# Substitutions in a minibinder against a Bordetella HPt domain-containing protein

The target was a Bordetella protein containing a histidine phosphotransfer (HPt) domain. Its largely helical site combined nonpolar patches with several basic side chains, and an 86-residue minibinder lay against it with two helices.

Target sequence: MLLDLQTLAELYPDRAGRCQFLRRAVEILRDDRRDLRRALAGRACARAGDLAHRIQGSVAFLTGQPEQAASLLQPLARAIKQGLPPGSQQVQDIAQAHLLALESTIEKTIGELEP

Starting binder: MSEELEFLYEEKEEILELINEIFKIAIEAIKYDIEALRKVNGHVDDDELFDAVFAFRFIMAGFFYALDEVEDRIEEEEEKEEEEEE

Backbone model:
Amino acid sequence: MLLDLQTLAELYPDRAGRCQFLRRAVEILRDDRRDLRRALAGRACARAGDLAHRIQGSVAFLTGQPEQAASLLQPLARAIKQGLPPGSQQVQDIAQAHLLALESTIEKTIGELEP
Amino acid sequence: MSEELEFLYEEKEEILELINEIFKIAIEAIKYDIEALRKVNGHVDDDELFDAVFAFRFIMAGFFYALDEVEDRIEEEEEKEEEEEE
């Protein structure tokens, strides 16, 4: 997934502001992803579901693609509602990998924006 | 495809359209508010802007929850139809 840098530039016309926004956003995304992993490991399905949908909202803003943000975590959200049936670990790992890739993209973009 | 599945897929498409529309409206509202703040104050408080943006994700989460509910009903109905075909 690519970041919506055009919308970000409209909100933060200066490069330093965009950089600072992305730093805050990636830290929150990282924290939420880690909280999601802990909730899943503890089988706290209600909290895991709330975190998954919160992350979808963050992804939607960062990418400008709300439909793609929804589909990114949809298999995980379904597994959570089903009570994390046997075999759901693969769905969890795939979701984590997607989010780590997005975090990496944000970090790369931050590096490109810094002088 | 059954009438129930056709209805559910139509409902899914309507929710996706609402998700896209709400997202666009929220982005434009944020842009409008930021422009107004710049005219009054000469700058935008980074904490206020960040909070406004990330508060919107909770509204989006509600629509994602609704989408998940329709997806579940589609999966249940598809399983039901597969059993009836056997």

All structures and binding outcomes were computed, and none was tested experimentally. Each candidate was built on and compared with the baseline, the best design so far. Substitutions were carried forward only where stated.

## R to V at position 38, R to H at position 57

Binder R38 hydrogen-bonded to the target L11 backbone and touched P13, while binder R57 lay against target G57 and the like-charged R54. With both substitutions, the binder was predicted to bind less tightly. V38 had no lasting contact, and H57 hydrogen-bonded to target S58. Escaping the like charge apparently did not offset the lost arginine contacts.

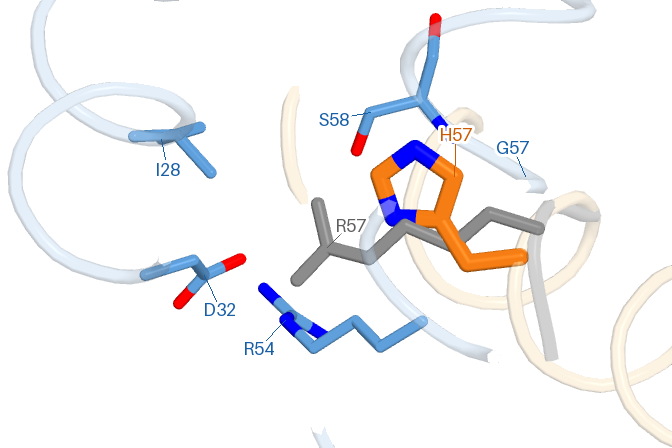
R to H at position 57 near target R54, G57 and S58, with the old side chain gray, the new one orange and target residues blue. Each close-up shows one of several predicted models, with close polar atoms joined by dashes; only those that persist from model to model count as bonds in the text.

## F to L at position 23

Binder F23, in the first helix, rested on target A60, G64 and P66. The substituted complex was expected to form about as readily. L23 exchanged A60 for target F61, suggesting that a ring was unnecessary here.

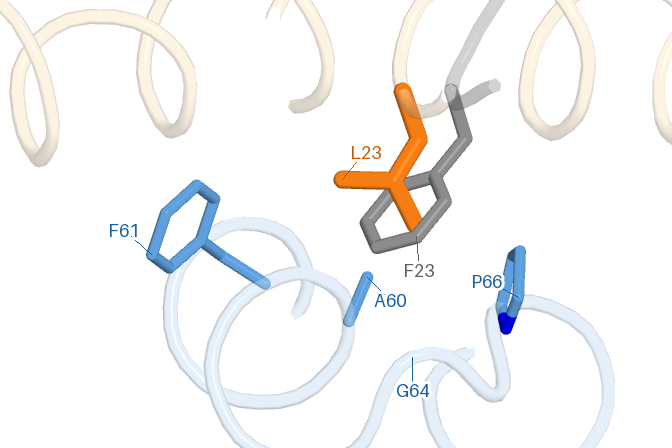
F to L at position 23, with target A60, F61, G64 and P66.

## F to Y at position 50, D to Y at position 68

In the second helix, binder F50 covered target F21, R24, A25 and I28, and binder D68 hydrogen-bonded to target H53. Carrying both tyrosines, the binder was impaired in predicted binding. Y50 kept its neighbors, while Y68 left H53 for target Q74 and A77. The lost bond or a hydroxyl in a mostly nonpolar patch could have been responsible.

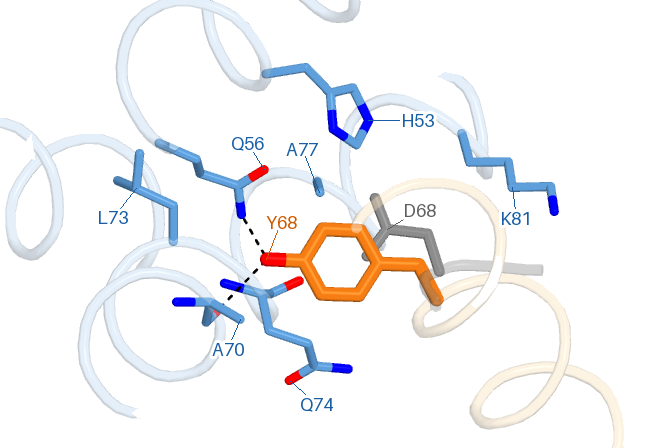
D to Y at position 68, with target H53, Q74 and A77.

## R to H at position 38, R to M at position 57

The binder's arginines contacted target L11 and P13, and target R54 and G57, respectively. The computed binding verdict for replacing them was unfavorable. H38 made no stable contact, and M57 lay on target G57 and S58. Again, removing the like charge brought no net benefit.

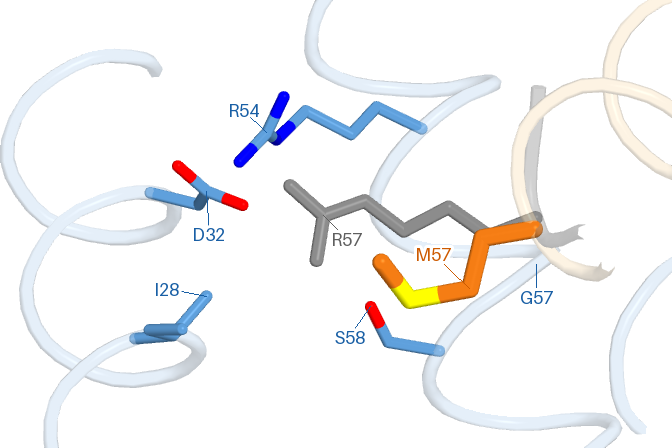
R to M at position 57, with target R54, G57 and S58.

## F to L at position 58, E to Q at position 79

Binder F58 leaned on target R54, and binder E79 grazed target R78. With these substitutions, the modelled binder held the target about as tightly. Neither new residue kept a persistent contact, so both original contacts probably contributed little.

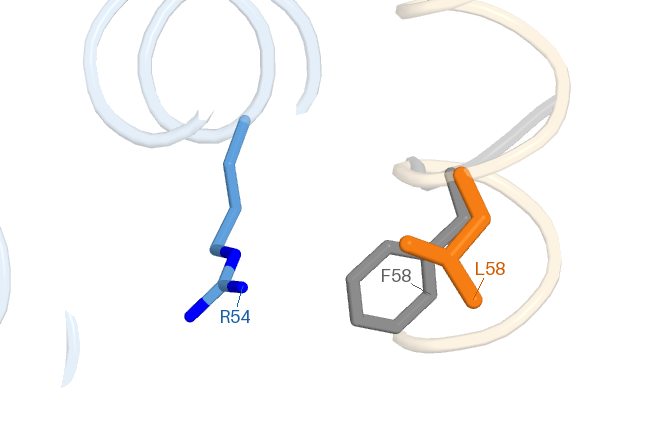
F to L at position 58, with target R54.

## N to Q at position 20, F to T at position 23

Binder N20 hydrogen-bonded to target E67, and binder F23 covered target A60, G64 and P66. This candidate's complex was predicted to form about as readily. T23 lost steady contact, but binder Q20 reached target P66 and hydrogen-bonded to the G64 backbone, perhaps compensating.

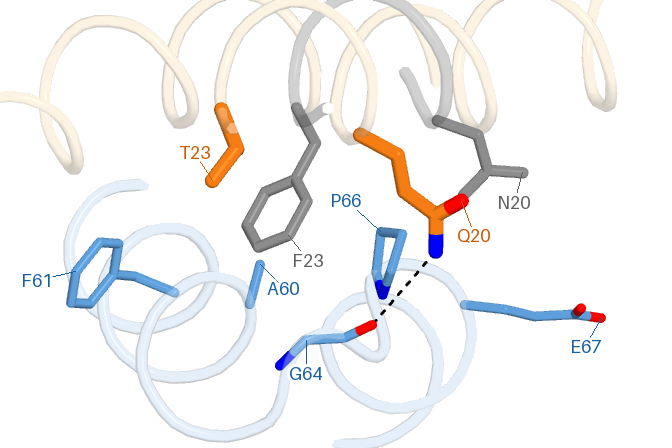
N to Q at position 20 and F to T at position 23, with target G64, P66 and E67.

## R to V at position 38, E to Q at position 69

Binder R38 held the target L11 backbone, and binder E69 formed a salt bridge with target K81. Relative to the baseline, computed binding was essentially unchanged. V38 lost contact, while Q69 hydrogen-bonded to K81. R38 thus seemed dispensable here, pointing tentatively to position 57 in the earlier arginine pairs.

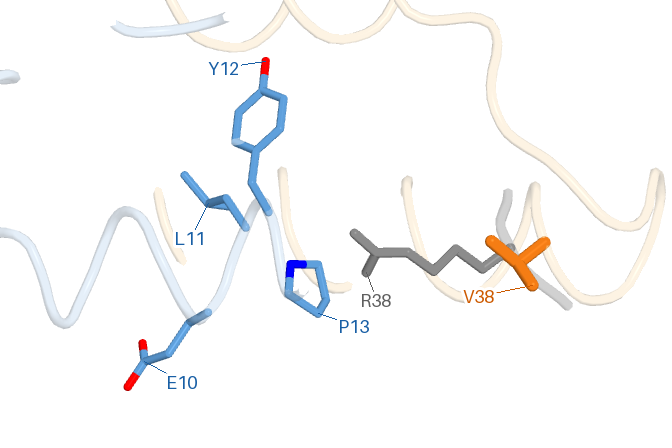
R to V at position 38, with target L11 and P13.

## D to E at position 68, D to Q at position 72

Binder D68 hydrogen-bonded to target H53, and binder D72 formed salt bridges with target R78 and K81. Predicted binding held steady with the pair. E68 retained the H53 bond and reached target A77 and K81, while Q72 still touched R78 and K81. The salt bridges therefore appeared nonessential.

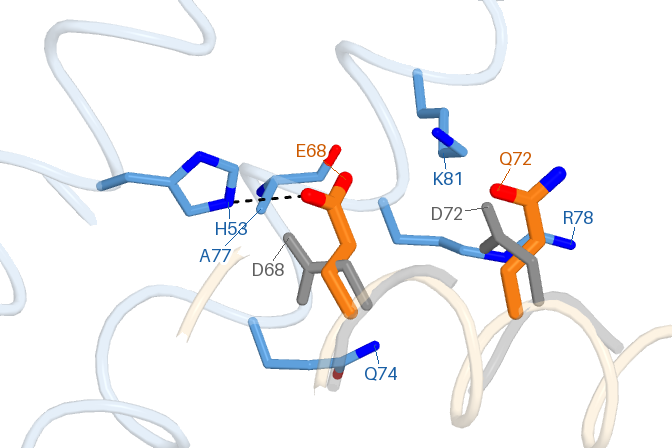
D to E at position 68 and D to Q at position 72, with target H53, R78 and K81.

## V to A at position 53

Binder V53 sat against target F21 and F61. With alanine, the binder was expected to bind less tightly. A53 reached only F21, probably leaving the space beside these rings underfilled.

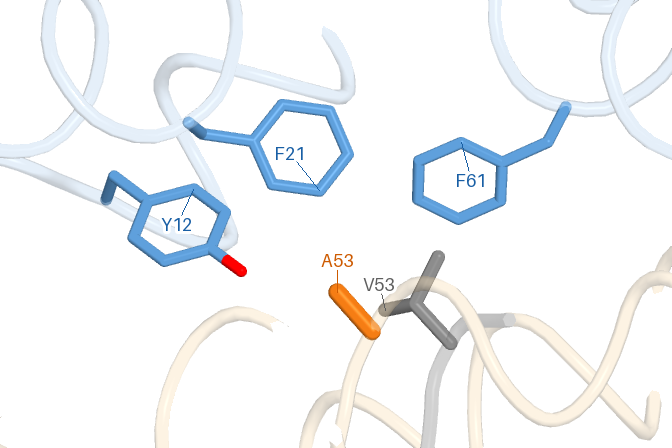
V to A at position 53, with target F21 and F61.

## D to E at position 47

Binder D47 formed a salt bridge with target R24. After the substitution, the complex was modelled to form about as readily. E47 preserved the bridge, so either acid seemed adequate in this baseline.

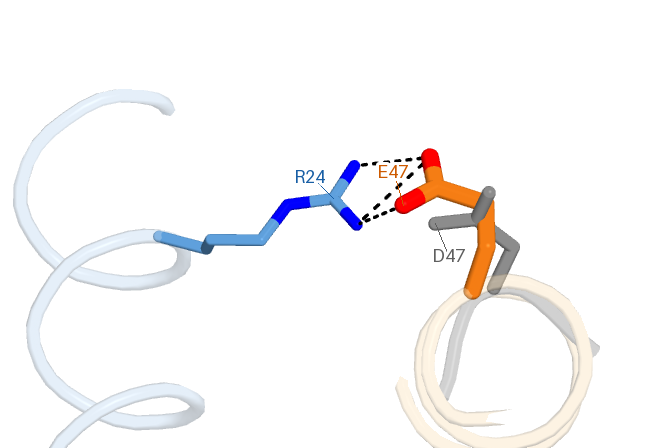
D to E at position 47, with target R24.

## D to F at position 72

Binder D72 paired with target R78 and K81. Carrying phenylalanine, the binder was improved in predicted binding. F72 gave up both salt bridges but lay against K81, and binder I34 and F64 gained contacts with target L11 and G57, respectively. A ring may suit lysine's hydrocarbon stem better than aspartate or glutamine does. This candidate became the baseline.

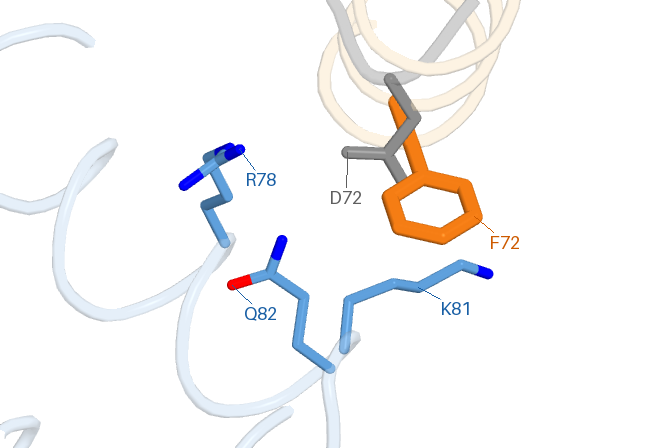
D to F at position 72, with target R78 and K81.

## R to H at position 38, L to I at position 49

Binder R38 contacted target L11 and P13, and binder L49 touched target Y12. Computed binding worsened with the pair. H38 disengaged and I49 kept Y12, while binder F54 lost target F21 and A25. Disturbed nonpolar packing was a possible cause, attributable to neither substitution alone.

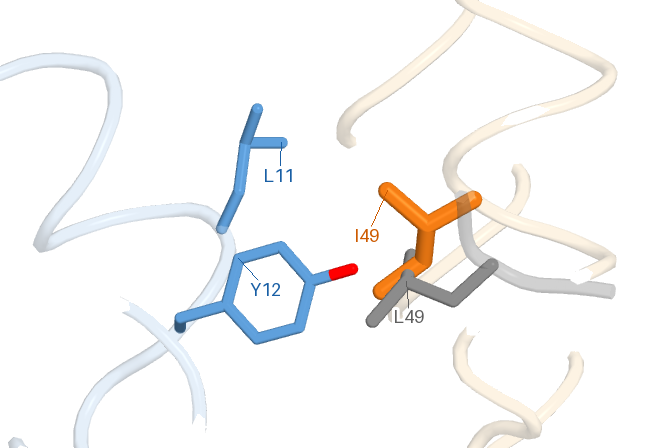
L to I at position 49, with target L11 and Y12.

## D to V at position 46, Y to K at position 65

Binder D46 only brushed target R24, and binder Y65 rested on target H53. With both substitutions, the binder was predicted to bind far more tightly. V46 nestled against target Y12, G17, Q20 and F21, K65 retained H53, and binder D51 gained a salt bridge to target R24. The added nonpolar packing offered a plausible explanation, although neither substitution was isolated. Both joined F72 in the new baseline.

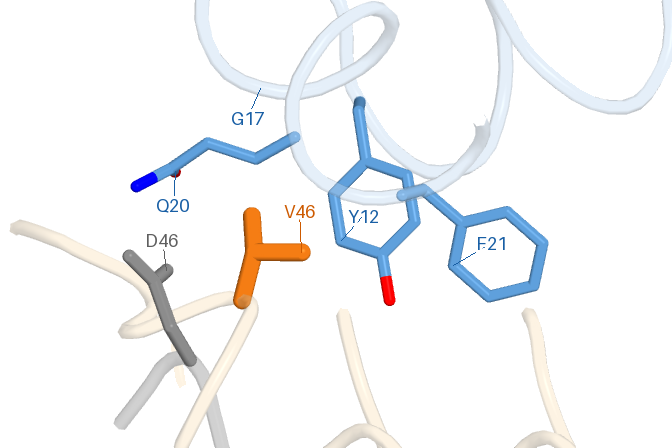
D to V at position 46, with target Y12, G17, Q20 and F21.

## R to N at position 57, D to R at position 68

Binder R57 lay along target R54, G57 and S58, while binder D68 now only skimmed target H53, A77, R78 and K81. The substituted complex was expected to form far less readily. N57 hydrogen-bonded to S58 but lost R54, R68 pressed against H53, A77 and K81, and the binder's D51 salt bridge disappeared. Reduced packing and added positive charge near basic target residues may both have contributed.

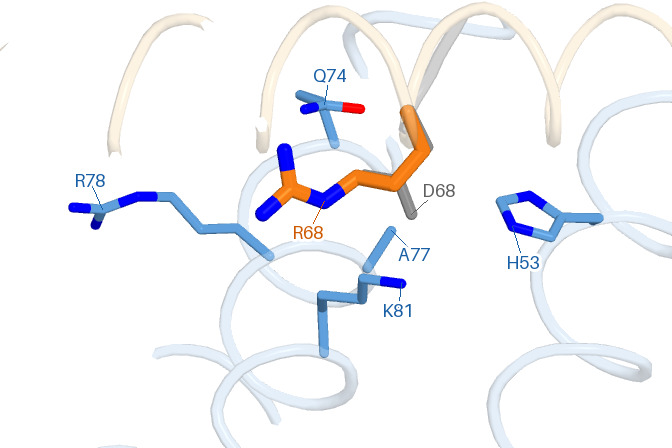
D to R at position 68, with target H53, A77, R78 and K81.

## V to Y at position 44

Binder V44, in the connecting loop, made marginal contact with target Y12. Carrying tyrosine, the binder was impaired in modelled binding. Y44 settled on Y12 while binder I34 lost it, suggesting that the ring displaced a useful contact.

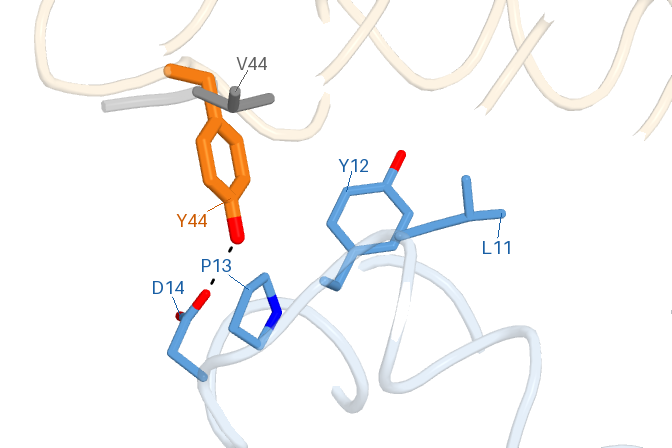
V to Y at position 44, with target L11, Y12 and P13.

## F to W at position 23

Binder F23 still covered target A60, G64 and P66. The predicted binding verdict for tryptophan was unfavorable. W23 kept these neighbors and added target F61, so the contacts did not explain the decline. Since smaller residues had been tolerated, excess bulk was a possibility.

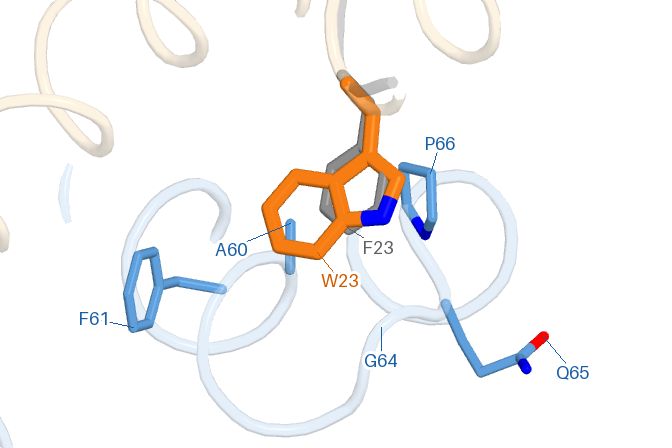
F to W at position 23, with target A60, F61, G64 and P66.

## I to V at position 30, D to E at position 47

Binder I30 touched target L11, and binder D47 held target R24 through a salt bridge and a backbone hydrogen bond. With both substitutions, the binder was predicted to bind less tightly. V30 kept L11, but E47 only grazed target Q20 and R24, and binder I34 lost target Y12. Glutamate, harmless earlier, may have fitted this baseline less well, although the smaller V30 could also have been responsible.

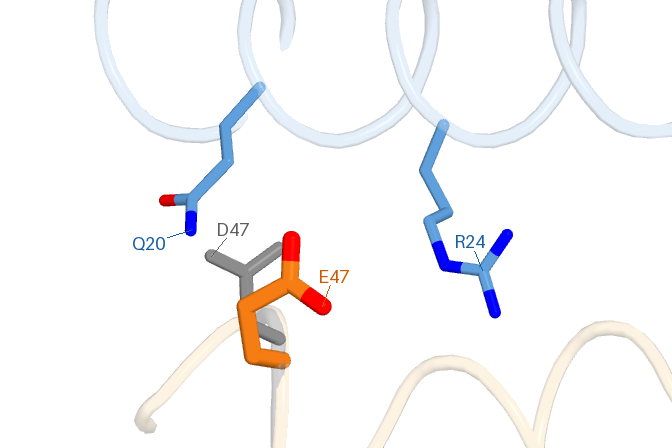
D to E at position 47, with target Q20 and R24.

## Final design and target preferences

The best design carried D to V at position 46, Y to K at position 65 and D to F at position 72. Its predicted binding was far better than that of the starting binder, and its interface was modelled confidently.

Final binder: MSEELEFLYEEKEEILELINEIFKIAIEAIKYDIEALRKVNGHVDVDELFDAVFAFRFIMAGFFKALDEVEFRIEEEEEKEEEEEE

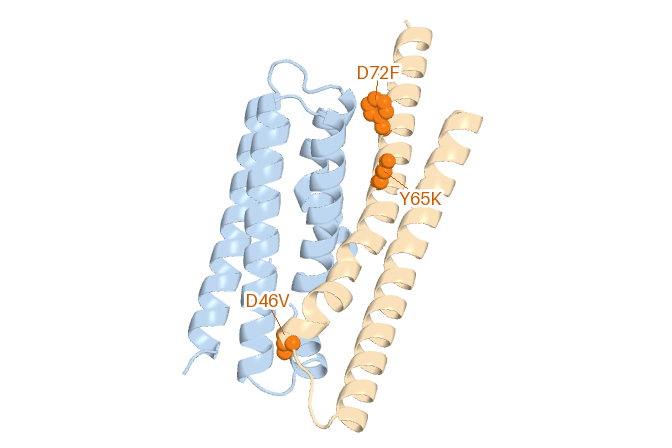
The final complex, with the target pale blue, the binder pale orange and side chains differing from the start as orange spheres.

The predictions favored broad nonpolar coverage of target L11, Y12, F21, I28 and F61, supplied by binder I30, I34, V46, F50, V53 and F54. Position 53 preferred valine to alanine, and the largest gain came from valine at 46 together with lysine at 65. Phenylalanine at 72 suited target K81 better than a salt-bridging aspartate, while binder D47 and D51 complemented target R24.

The models argued against enlarging binder position 23 to tryptophan or 44 to tyrosine. On the weaker evidence of paired substitutions, they also favored keeping arginine at 57 and an acid, rather than arginine or tyrosine, at 68.